The binder covered a stretch of β-strands and adjoining loops, with several exposed aromatic side chains, on a Zn-ribbon domain-containing OB-fold protein from Paraburkholderia.

Target sequence: MENILPSRHVDPVGRDTRNQLVLRGAVCCVCRCQVFPFSNVCPSCMGEQMSVEEFPRTGTLYSFTVMHVGPSEWRKPFAVGYVDLTNGVRVFAHLEGSRPLKIGATVELTDDVVPVGADQGVRPLFAFRSVGS

Starting 70-residue minibinder: GLEEYRDFFEFLNQLAQRVKGANESERRRYLRKALNYISQFEDPEKVRDFKAAVRAIMAGDPDFDVDFDD

Modelled complex:
């Protein structure tokens, strides 16, 4: 029990002051490199001065695919993809909702952690859905 | 199962910014690393599906050099 590194345990999903889900990442205090999920060491400059930051909840769908395999407890198929957040950070996420997925569409982080992908006793997986009318 | 999927999910997130900023040579290297990592999964159907997902997600471009396959 000698090496406690509390910052290594920043959950990638949290809630803001309005109780909405947000993604948490890191910003390097030296070179301002942004990373997701949180990292104690900057991958660009190797600095260790990393600040926790709440990232935007909205982004653009860069790519997606439909998965036909996965954990046995999960309904299949389910969609996953890369989302480019409005701050420029790319994240890999589940994609859900009844709207058709389209590359280039605006997506937003869902307000619930799991209708489909709850890990038992592990960090929740997060999802985005298409924004639209 | 769940461990393999979690590793897959985390791996794609770890590579996301590198792939976004990469030139074509670097992207081929990252894709090859991902495909090699997935080749270690035990279930052949999962391996095939996960590889297809990685190609679709990371490259965004099926015209990537296919000589890269395991």
């Amino acid at each position: 029990m000698e090496n406690i590194l509390p910052s290594r345990h920043v959950d990638p999903v949290g809630r803001d002051t309005r109780n909405q889900l947000v993604l948490r990442g890191a910003v390097c205090c030296v070179c301002r490199c942004q990373v997701f999920p949180f990292s104690n060491v900057c991958p660009s400059c190797m600095g260790e001065q990393m600040s926790v930051e709440e990232f935007p909840r909205t982004g653009t769908l860069y790519s997606f695919t439909v998965m036909h395999v996965g954990p046995s407890e999960w309904r299949k198929p389910f969609a996953v993809g890369y989302v480019d957040l409005t701050n420029g950070v790319r994240v890999f996420a589940h994609l859900e909702g009844s709207r058709p997925l389209k590359i280039g569409a605006t997506v937003e982080l869902t307000d619930d952690v799991v209708p489909v992908g709850a890990d038992q006793g592990v960090r929740p997986l997060f999802a985005f859905r298409s924004v639209g009318s | 199962g769940l461990e393999e999927y979690r590793d897959f999910f985390e791996f794609l997130n770890q590579l996301a910014q590198r792939v976004k900023g990469a030139n074509e040579s670097e992207r081929r290297r990252y894709l090859r690393k991902a495909l090699n990592y997935i080749s270690q999964f035990e279930d052949p159907e999962k391996v095939r599906d996960f590889k297809a997902a990685v190609r679709a997600i990371m490259a965004g471009d099926p015209d990537f050099d296919v000589d890269f396959d395991d």

Nothing was tested at the bench, so all structures and effects on binding here are model predictions.

The binder used helix 1 (including positions 2 to 18) and helix 3 (including 45 to 57), each followed by a loop. Edited positions are always the binder's, and the residues they touch are the target's.

## Round 1

The edits were F to H at position 8, A to L at position 53 and I to H at position 57. F8 had touched F92, A53 had touched M67, and I57 had nestled among F64, T65, V80, Y82 and F92.

Predicted binding worsened sharply, and the starting sequence remained the working design. The variant could not be placed reliably, perhaps because polar histidines suited these greasy contacts poorly.

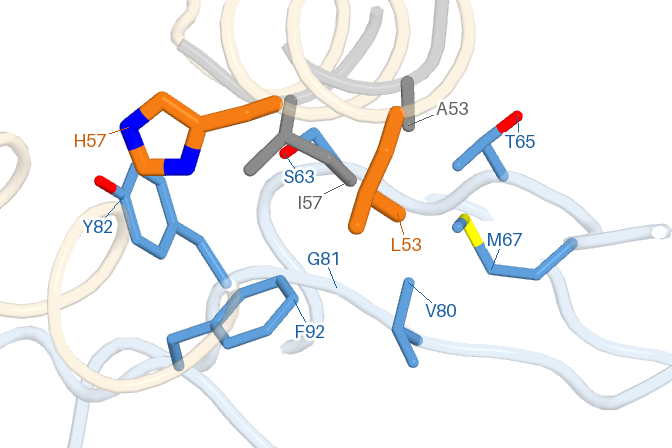
Edits at 57 (I to H) and 53 (A to L) overlaid on the earlier pose near M67, Y82 and F92, with old side chains gray, new ones orange and target residues blue. Here and below, any dashes link polar atoms that lie close in one sampled model; the discussion ignores those that don't recur across predictions.

## Round 2

Next came R to E at position 6, L to M at position 12 and I to L at position 57. R6 had touched V122, L12 had met Y82 and F92, and I57 lay against the strands.

The modelled interaction was reinforced, and this became the working design. E6 had no steady partner, M12 rested on Y82 and F92, and L57 touched Y82 with a backbone hydrogen bond to Y62. Flexible methionine may have fitted the rings well, though no edit was isolated.

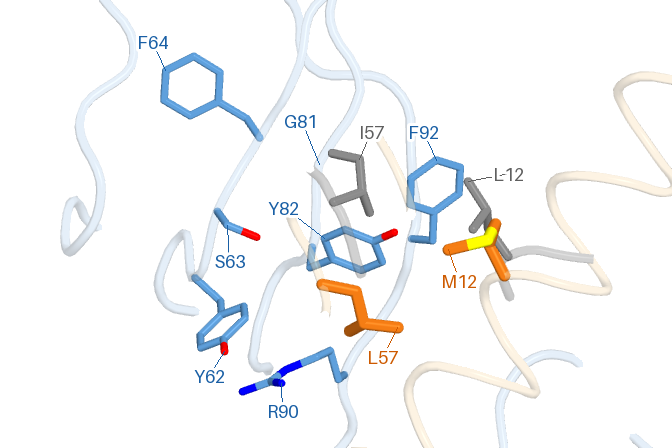
Edits at 57 (I to L) and 12 (L to M) beside Y62, Y82 and F92.

## Round 3

This round tried F to Y at position 8, D to W at position 49 and L to W at position 57. F8 had touched F92 and L57 had touched Y82, while D49 hydrogen-bonded to H68 and V69.

Carrying these, the binder was predicted to be much weaker than the working design. The pose shifted. Y8 and W57 stayed on F92 and Y82, but W49 spread from M67 to W74 without the aspartate's hydrogen bonds, a plausible cost.

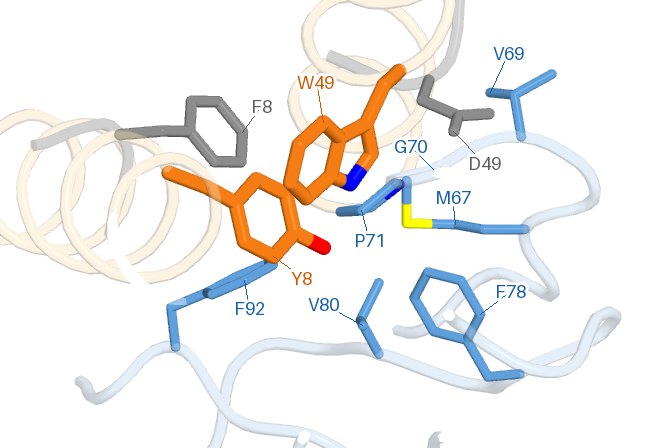
Edits at 49 (D to W) and 8 (F to Y) near M67, V69 and F92, with the old binder overlaid on the new pose.

## Round 4

The edits were N to V at position 13, Q to K at position 17 and D to F at position 49. The old residues had hydrogen-bonded to the backbone of F92, R90 and the H68 loop, respectively.

Computed binding fell steeply, and no dependable pose emerged. Valine and phenylalanine side chains cannot hydrogen-bond, so polar anchors were probably lost on both helices.

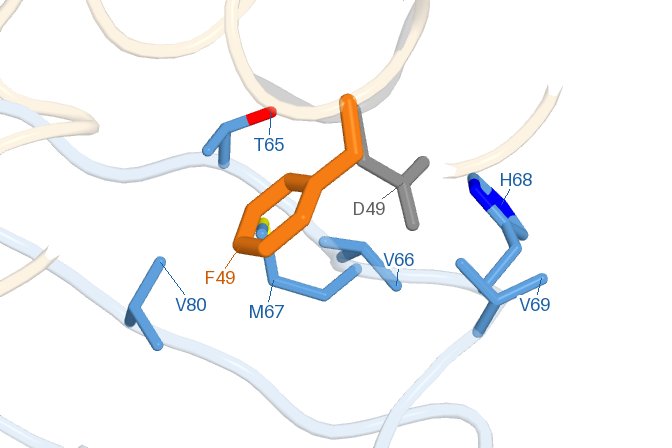
The edit at 49 (D to F) overlaid on the earlier pose beside M67, H68 and V69.

## Round 5

Here the edits were Y to F at position 5, F to Y at position 8 and F to L at position 50. Y5 had hydrogen-bonded to V69's backbone and touched G70, P71 and W74. F8 had met F92, and F50 had met M67.

The predicted interaction was badly undermined. F5 kept its neighbors but lacked the bonding hydroxyl, Y8 stayed on F92, and L50 only grazed M67. The grip around that loop may have loosened.

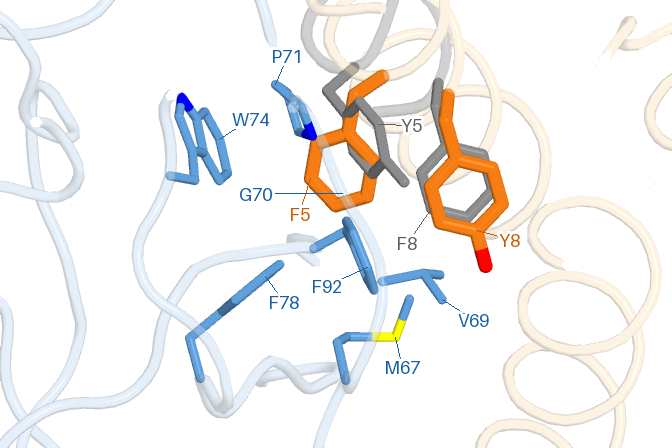
Edits at 5 (Y to F) and 8 (F to Y) near V69, W74 and F92.

## Round 6

This variant had N to M at position 13, A to D at position 16 and R to M at position 18. N13 had touched F36 and bonded to F92's backbone, A16 had met Y82 and R90, and R18 had no regular partner.

The model rated it a far weaker binder. The pose moved, M13 touched only F92, D16 hydrogen-bonded to Y82, and M18 stayed free. Losing the amide at 13 or crowding a charge into 16 could explain it.

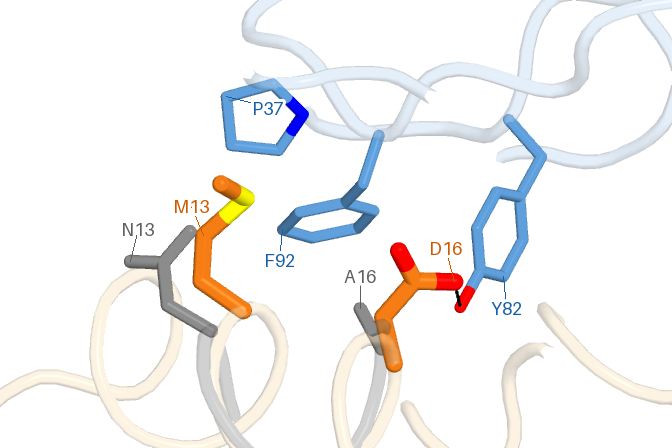
Edits at 13 (N to M) and 16 (A to D) near P37, Y82 and F92, with the old binder overlaid on the new pose.

## Round 7

Next were F to L at position 8, Q to L at position 17 and R to H at position 18. F8 had rested on F92, Q17 had bonded to R90's backbone, and R18 was unengaged.

Predicted binding worsened greatly. L8 and H18 made no lasting contact, and L17 touched V35. Losing both a ring contact and a hydrogen bond was the likely cost.

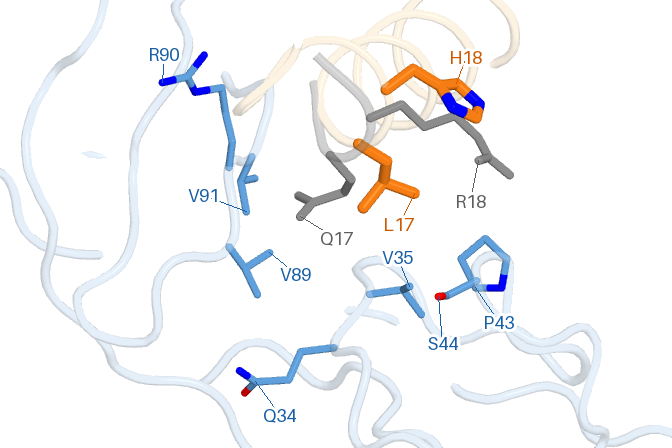
Edits at 17 (Q to L) and 18 (R to H) near V35, V89 and R90.

## Round 8

The edits were F to Y at position 8, R to E at position 18 and L to F at position 57. F8 had touched F92, R18 nothing steadily, and L57 had met Y82 and Y62.

The computed interaction suffered heavily. Y8 and F57 kept F92 and Y82, and E18 stayed free. Backbone bonds from 57 to Y62 and from the binder's A53 to Y82 disappeared, possibly because the ring at 57 displaced helix 3.

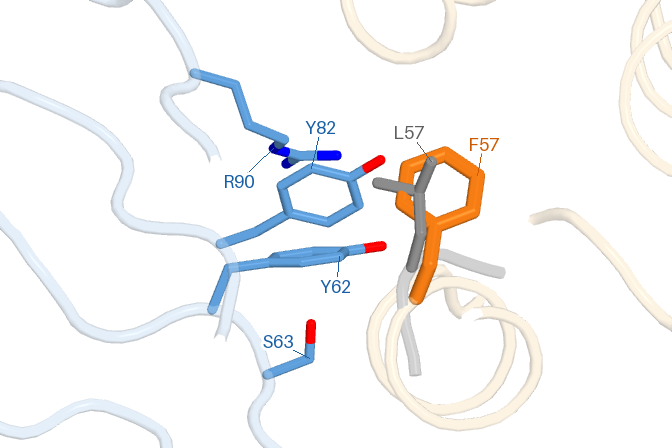
The edit at 57 (L to F) beside Y62, S63 and Y82.

## Round 9

This round combined A to W at position 16, K to Y at position 20 and F to M at position 50. A16 had touched Y82 and R90, and F50 had touched M67. K20, in a loop, had formed a salt bridge with D84 while lying near the like-charged R90.

The binder was expected to be much weaker. W16 kept alanine's partners, Y20 lost steady contact, and M50 merely brushed V69. Tryptophan may have been too large for an alanine's space.

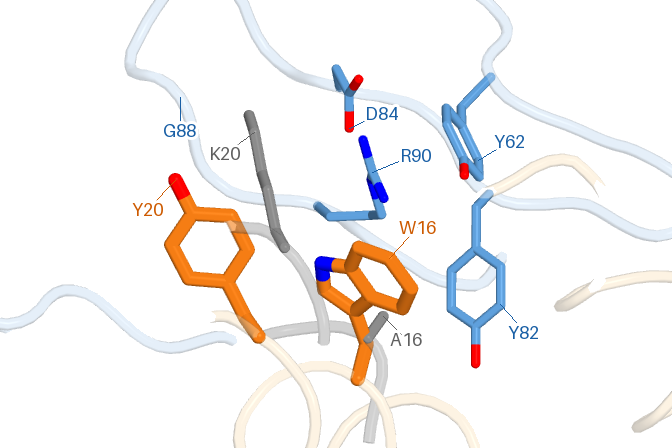
Edits at 20 (K to Y) and 16 (A to W) near Y82, D84 and R90.

## Round 10

The edits were F to R at position 9, M to Q at position 12 and Q to S at position 17. F9 had sat among W74, V80, F92, A93 and H94, M12 against Y82 and F92, and Q17 at R90's backbone.

Modelled binding dropped drastically, leaving no trustworthy pose. Putting a charge and an amide into the hydrophobic center was probably costly.

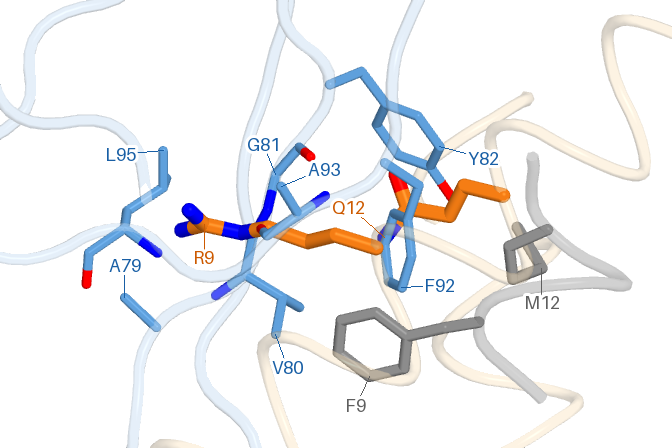
Edits at 9 (F to R) and 12 (M to Q) overlaid on the earlier pose near V80, Y82 and F92.

## Round 11

Next came R to K at position 18, A to L at position 53 and L to H at position 57. R18 was free, A53 had met Y82 and F92, and L57 had met Y62 and Y82.

The predicted interaction was severely undermined. In a shifted pose, K18 stayed free, L53 touched M67, and H57 hydrogen-bonded to S63 and T65. However, the binder's Y5, E45 and D49 lost contacts at M67 or V69, suggesting that helix 3 gained at one end and paid at the other.

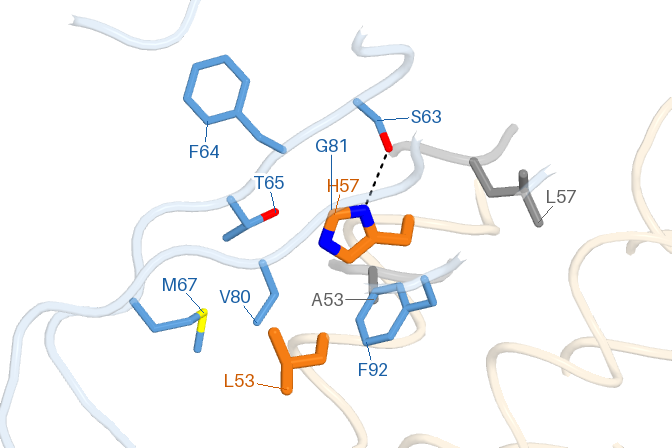
Edits at 57 (L to H) and 53 (A to L) near S63, T65 and M67.

## Round 12

This variant had L to V at position 2, D to E at position 49 and L to A at position 57. L2 had touched P71 and W74, D49 had bonded to H68 and V69, and L57 had leaned on Y82.

It was predicted to bind about as well as the working design, which stayed in place. V2 touched P71 and E73, E49 preserved the hydrogen bonds, and A57 still reached Y82. Apparently either acid could serve at 49, and 57 needed little bulk.

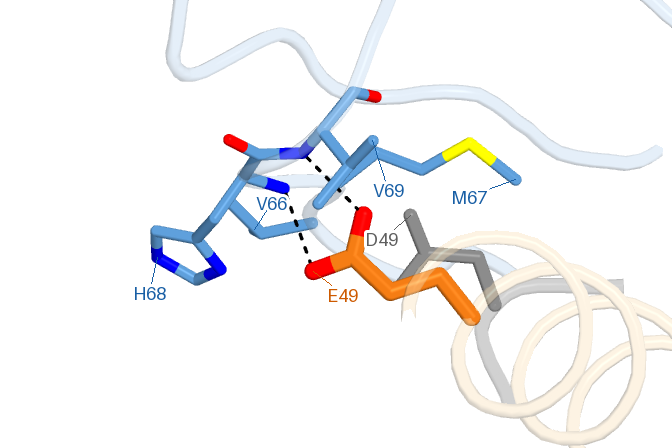
The edit at 49 (D to E) beside M67, H68 and V69.

## Round 13

The edits were N to Q at position 13, K to P at position 20 and A to R at position 59. N13 had met F36 and F92, K20 had met D84, G88 and R90, and A59, in a loop, had just skimmed Y62.

Predicted binding improved, making this the working design. Q13 bonded to the backbones of both R90 and F92. P20 rested on R90, giving up the salt bridge but also the charge repulsion. R59 hydrogen-bonded to Y62 and lay against S63 and I103. Any of these could have helped.

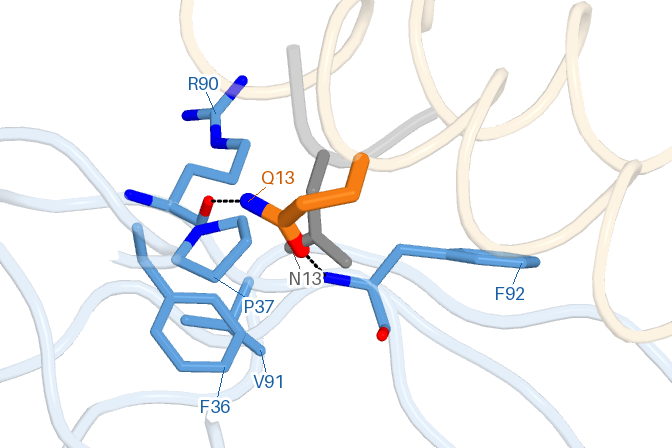
The edit at 13 (N to Q) beside F36, R90 and F92.

## Round 14

This round tried Q to K at position 13, E to T at position 45 and L to I at position 57. Q13 had bonded to R90 and F92, E45 had touched V69, and L57 had touched Y82.

The modelled interaction was greatly weakened, with no reliable placement. Lysine can donate hydrogen bonds but not accept them, so it may have failed to replace the amide.

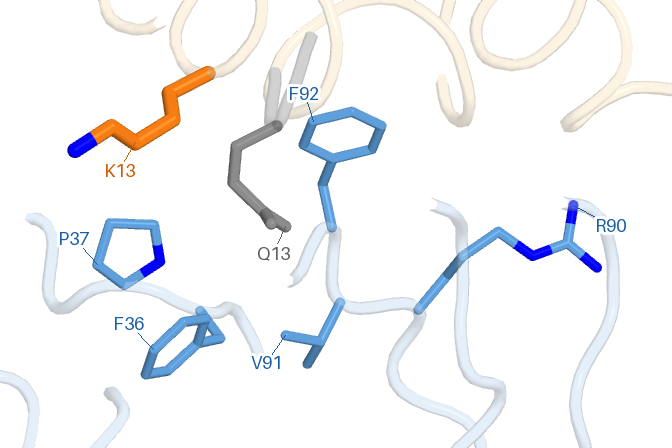
The edit at 13 (Q to K) near F36, R90 and F92.

## Round 15

The edits were F to W at position 50, A to L at position 56 and R to M at position 59. F50 had touched M67, A56 had met S63 and Y82, and R59 had engaged Y62, S63 and I103.

The model made this a weaker binder. W50 kept M67 and bonded to V69's backbone, but L56 moved to T65 and M59 lost contact. The hold near Y62 probably slackened.

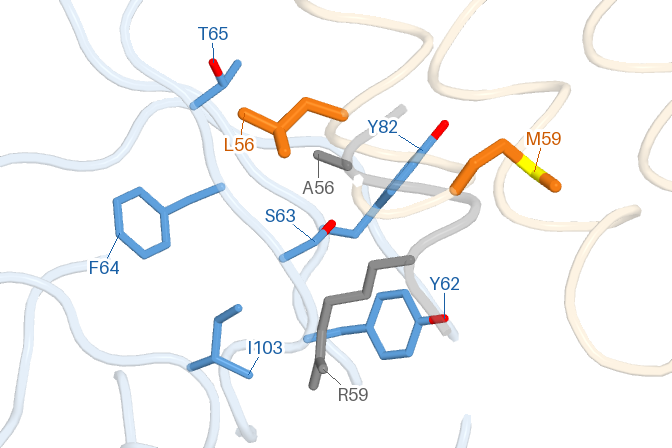
Edits at 56 (A to L) and 59 (R to M) near Y62, T65 and Y82.

## Round 16

Here the edits were Y to Q at position 5, F to V at position 50 and R to I at position 59. Y5 had bonded to V69 beside P71 and W74, F50 had touched M67, and R59 had bonded to Y62.

Computed binding worsened. Q5 kept P71 and W74 without the hydrogen bond, V50 lost contact, and I59 only grazed Y62 and S63. The shorter side chains seemingly lacked reach.

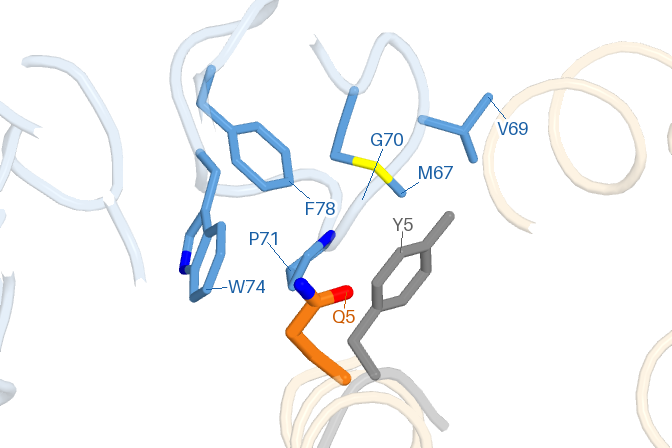
The edit at 5 (Y to Q) beside V69, P71 and W74.

## Round 17

The edits were Y to L at position 5, F to T at position 9 and E to M at position 45. Y5 had held the V69 loop, F9 had spanned W74, V80 and F92 to H94, and E45 had touched V69.

The predicted interaction was deeply undermined, and the pose shifted. L5 touched P71, W74 and F78 without hydrogen-bonding, T9 reached only F92, and M45 had no steady partner. Threonine likely left the central patch underfilled.

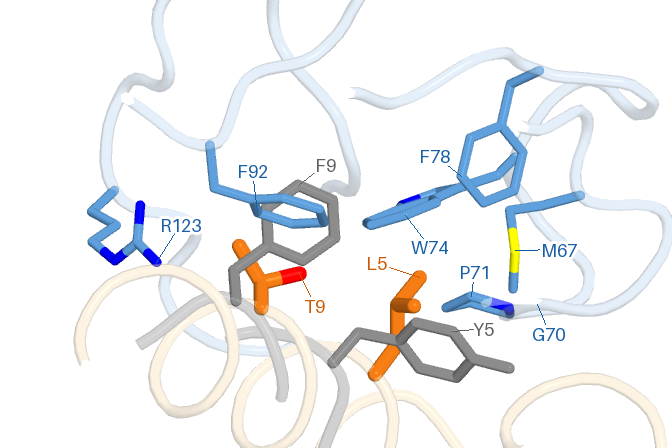
Edits at 5 (Y to L) and 9 (F to T) near P71, W74 and F92.

## What the target wants

The best design came from round 13 and also carried round 2's edits. It was predicted to bind far better than the start, with a confidently modelled interface.

Final sequence: GLEEYEDFFEFMQQLAQRVPGANESERRRYLRKALNYISQFEDPEKVRDFKAAVRALMRGDPDFDVDFDD

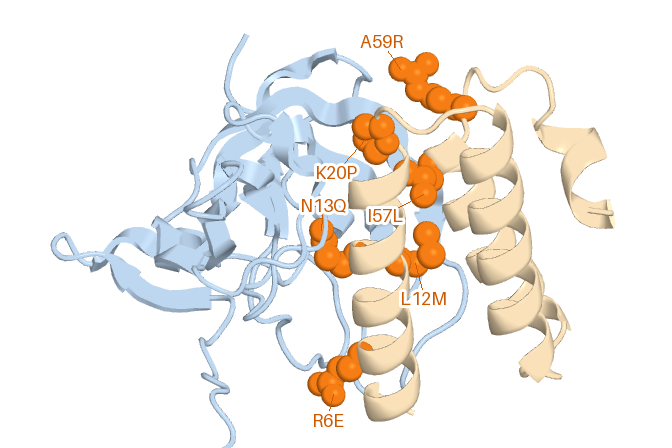
The final complex, with the target pale blue, the binder pale orange and side chains differing from the start as orange spheres.

Because edits came in groups, preferences at single positions remain inferences. The predictions favor a hydrophobic center, with the binder's F8, F9 and M12 covering the target around V80, Y82 and F92, and F50 against M67. Around it they favor hydrogen bonds to the target's backbone: tyrosine at 5 for V69, glutamine at 13 for R90 and F92, glutamine at 17 near F36, an acid at 49 for H68 and V69, and arginine at 59 for Y62.

Near Y82 they favor alanine at 16, 53 and 56, and leucine or alanine at 57, while proline was accommodated at 20. They argue against rings at 57, polar residues in the center, and trading the hydrogen-bonding side chains for purely hydrophobic ones.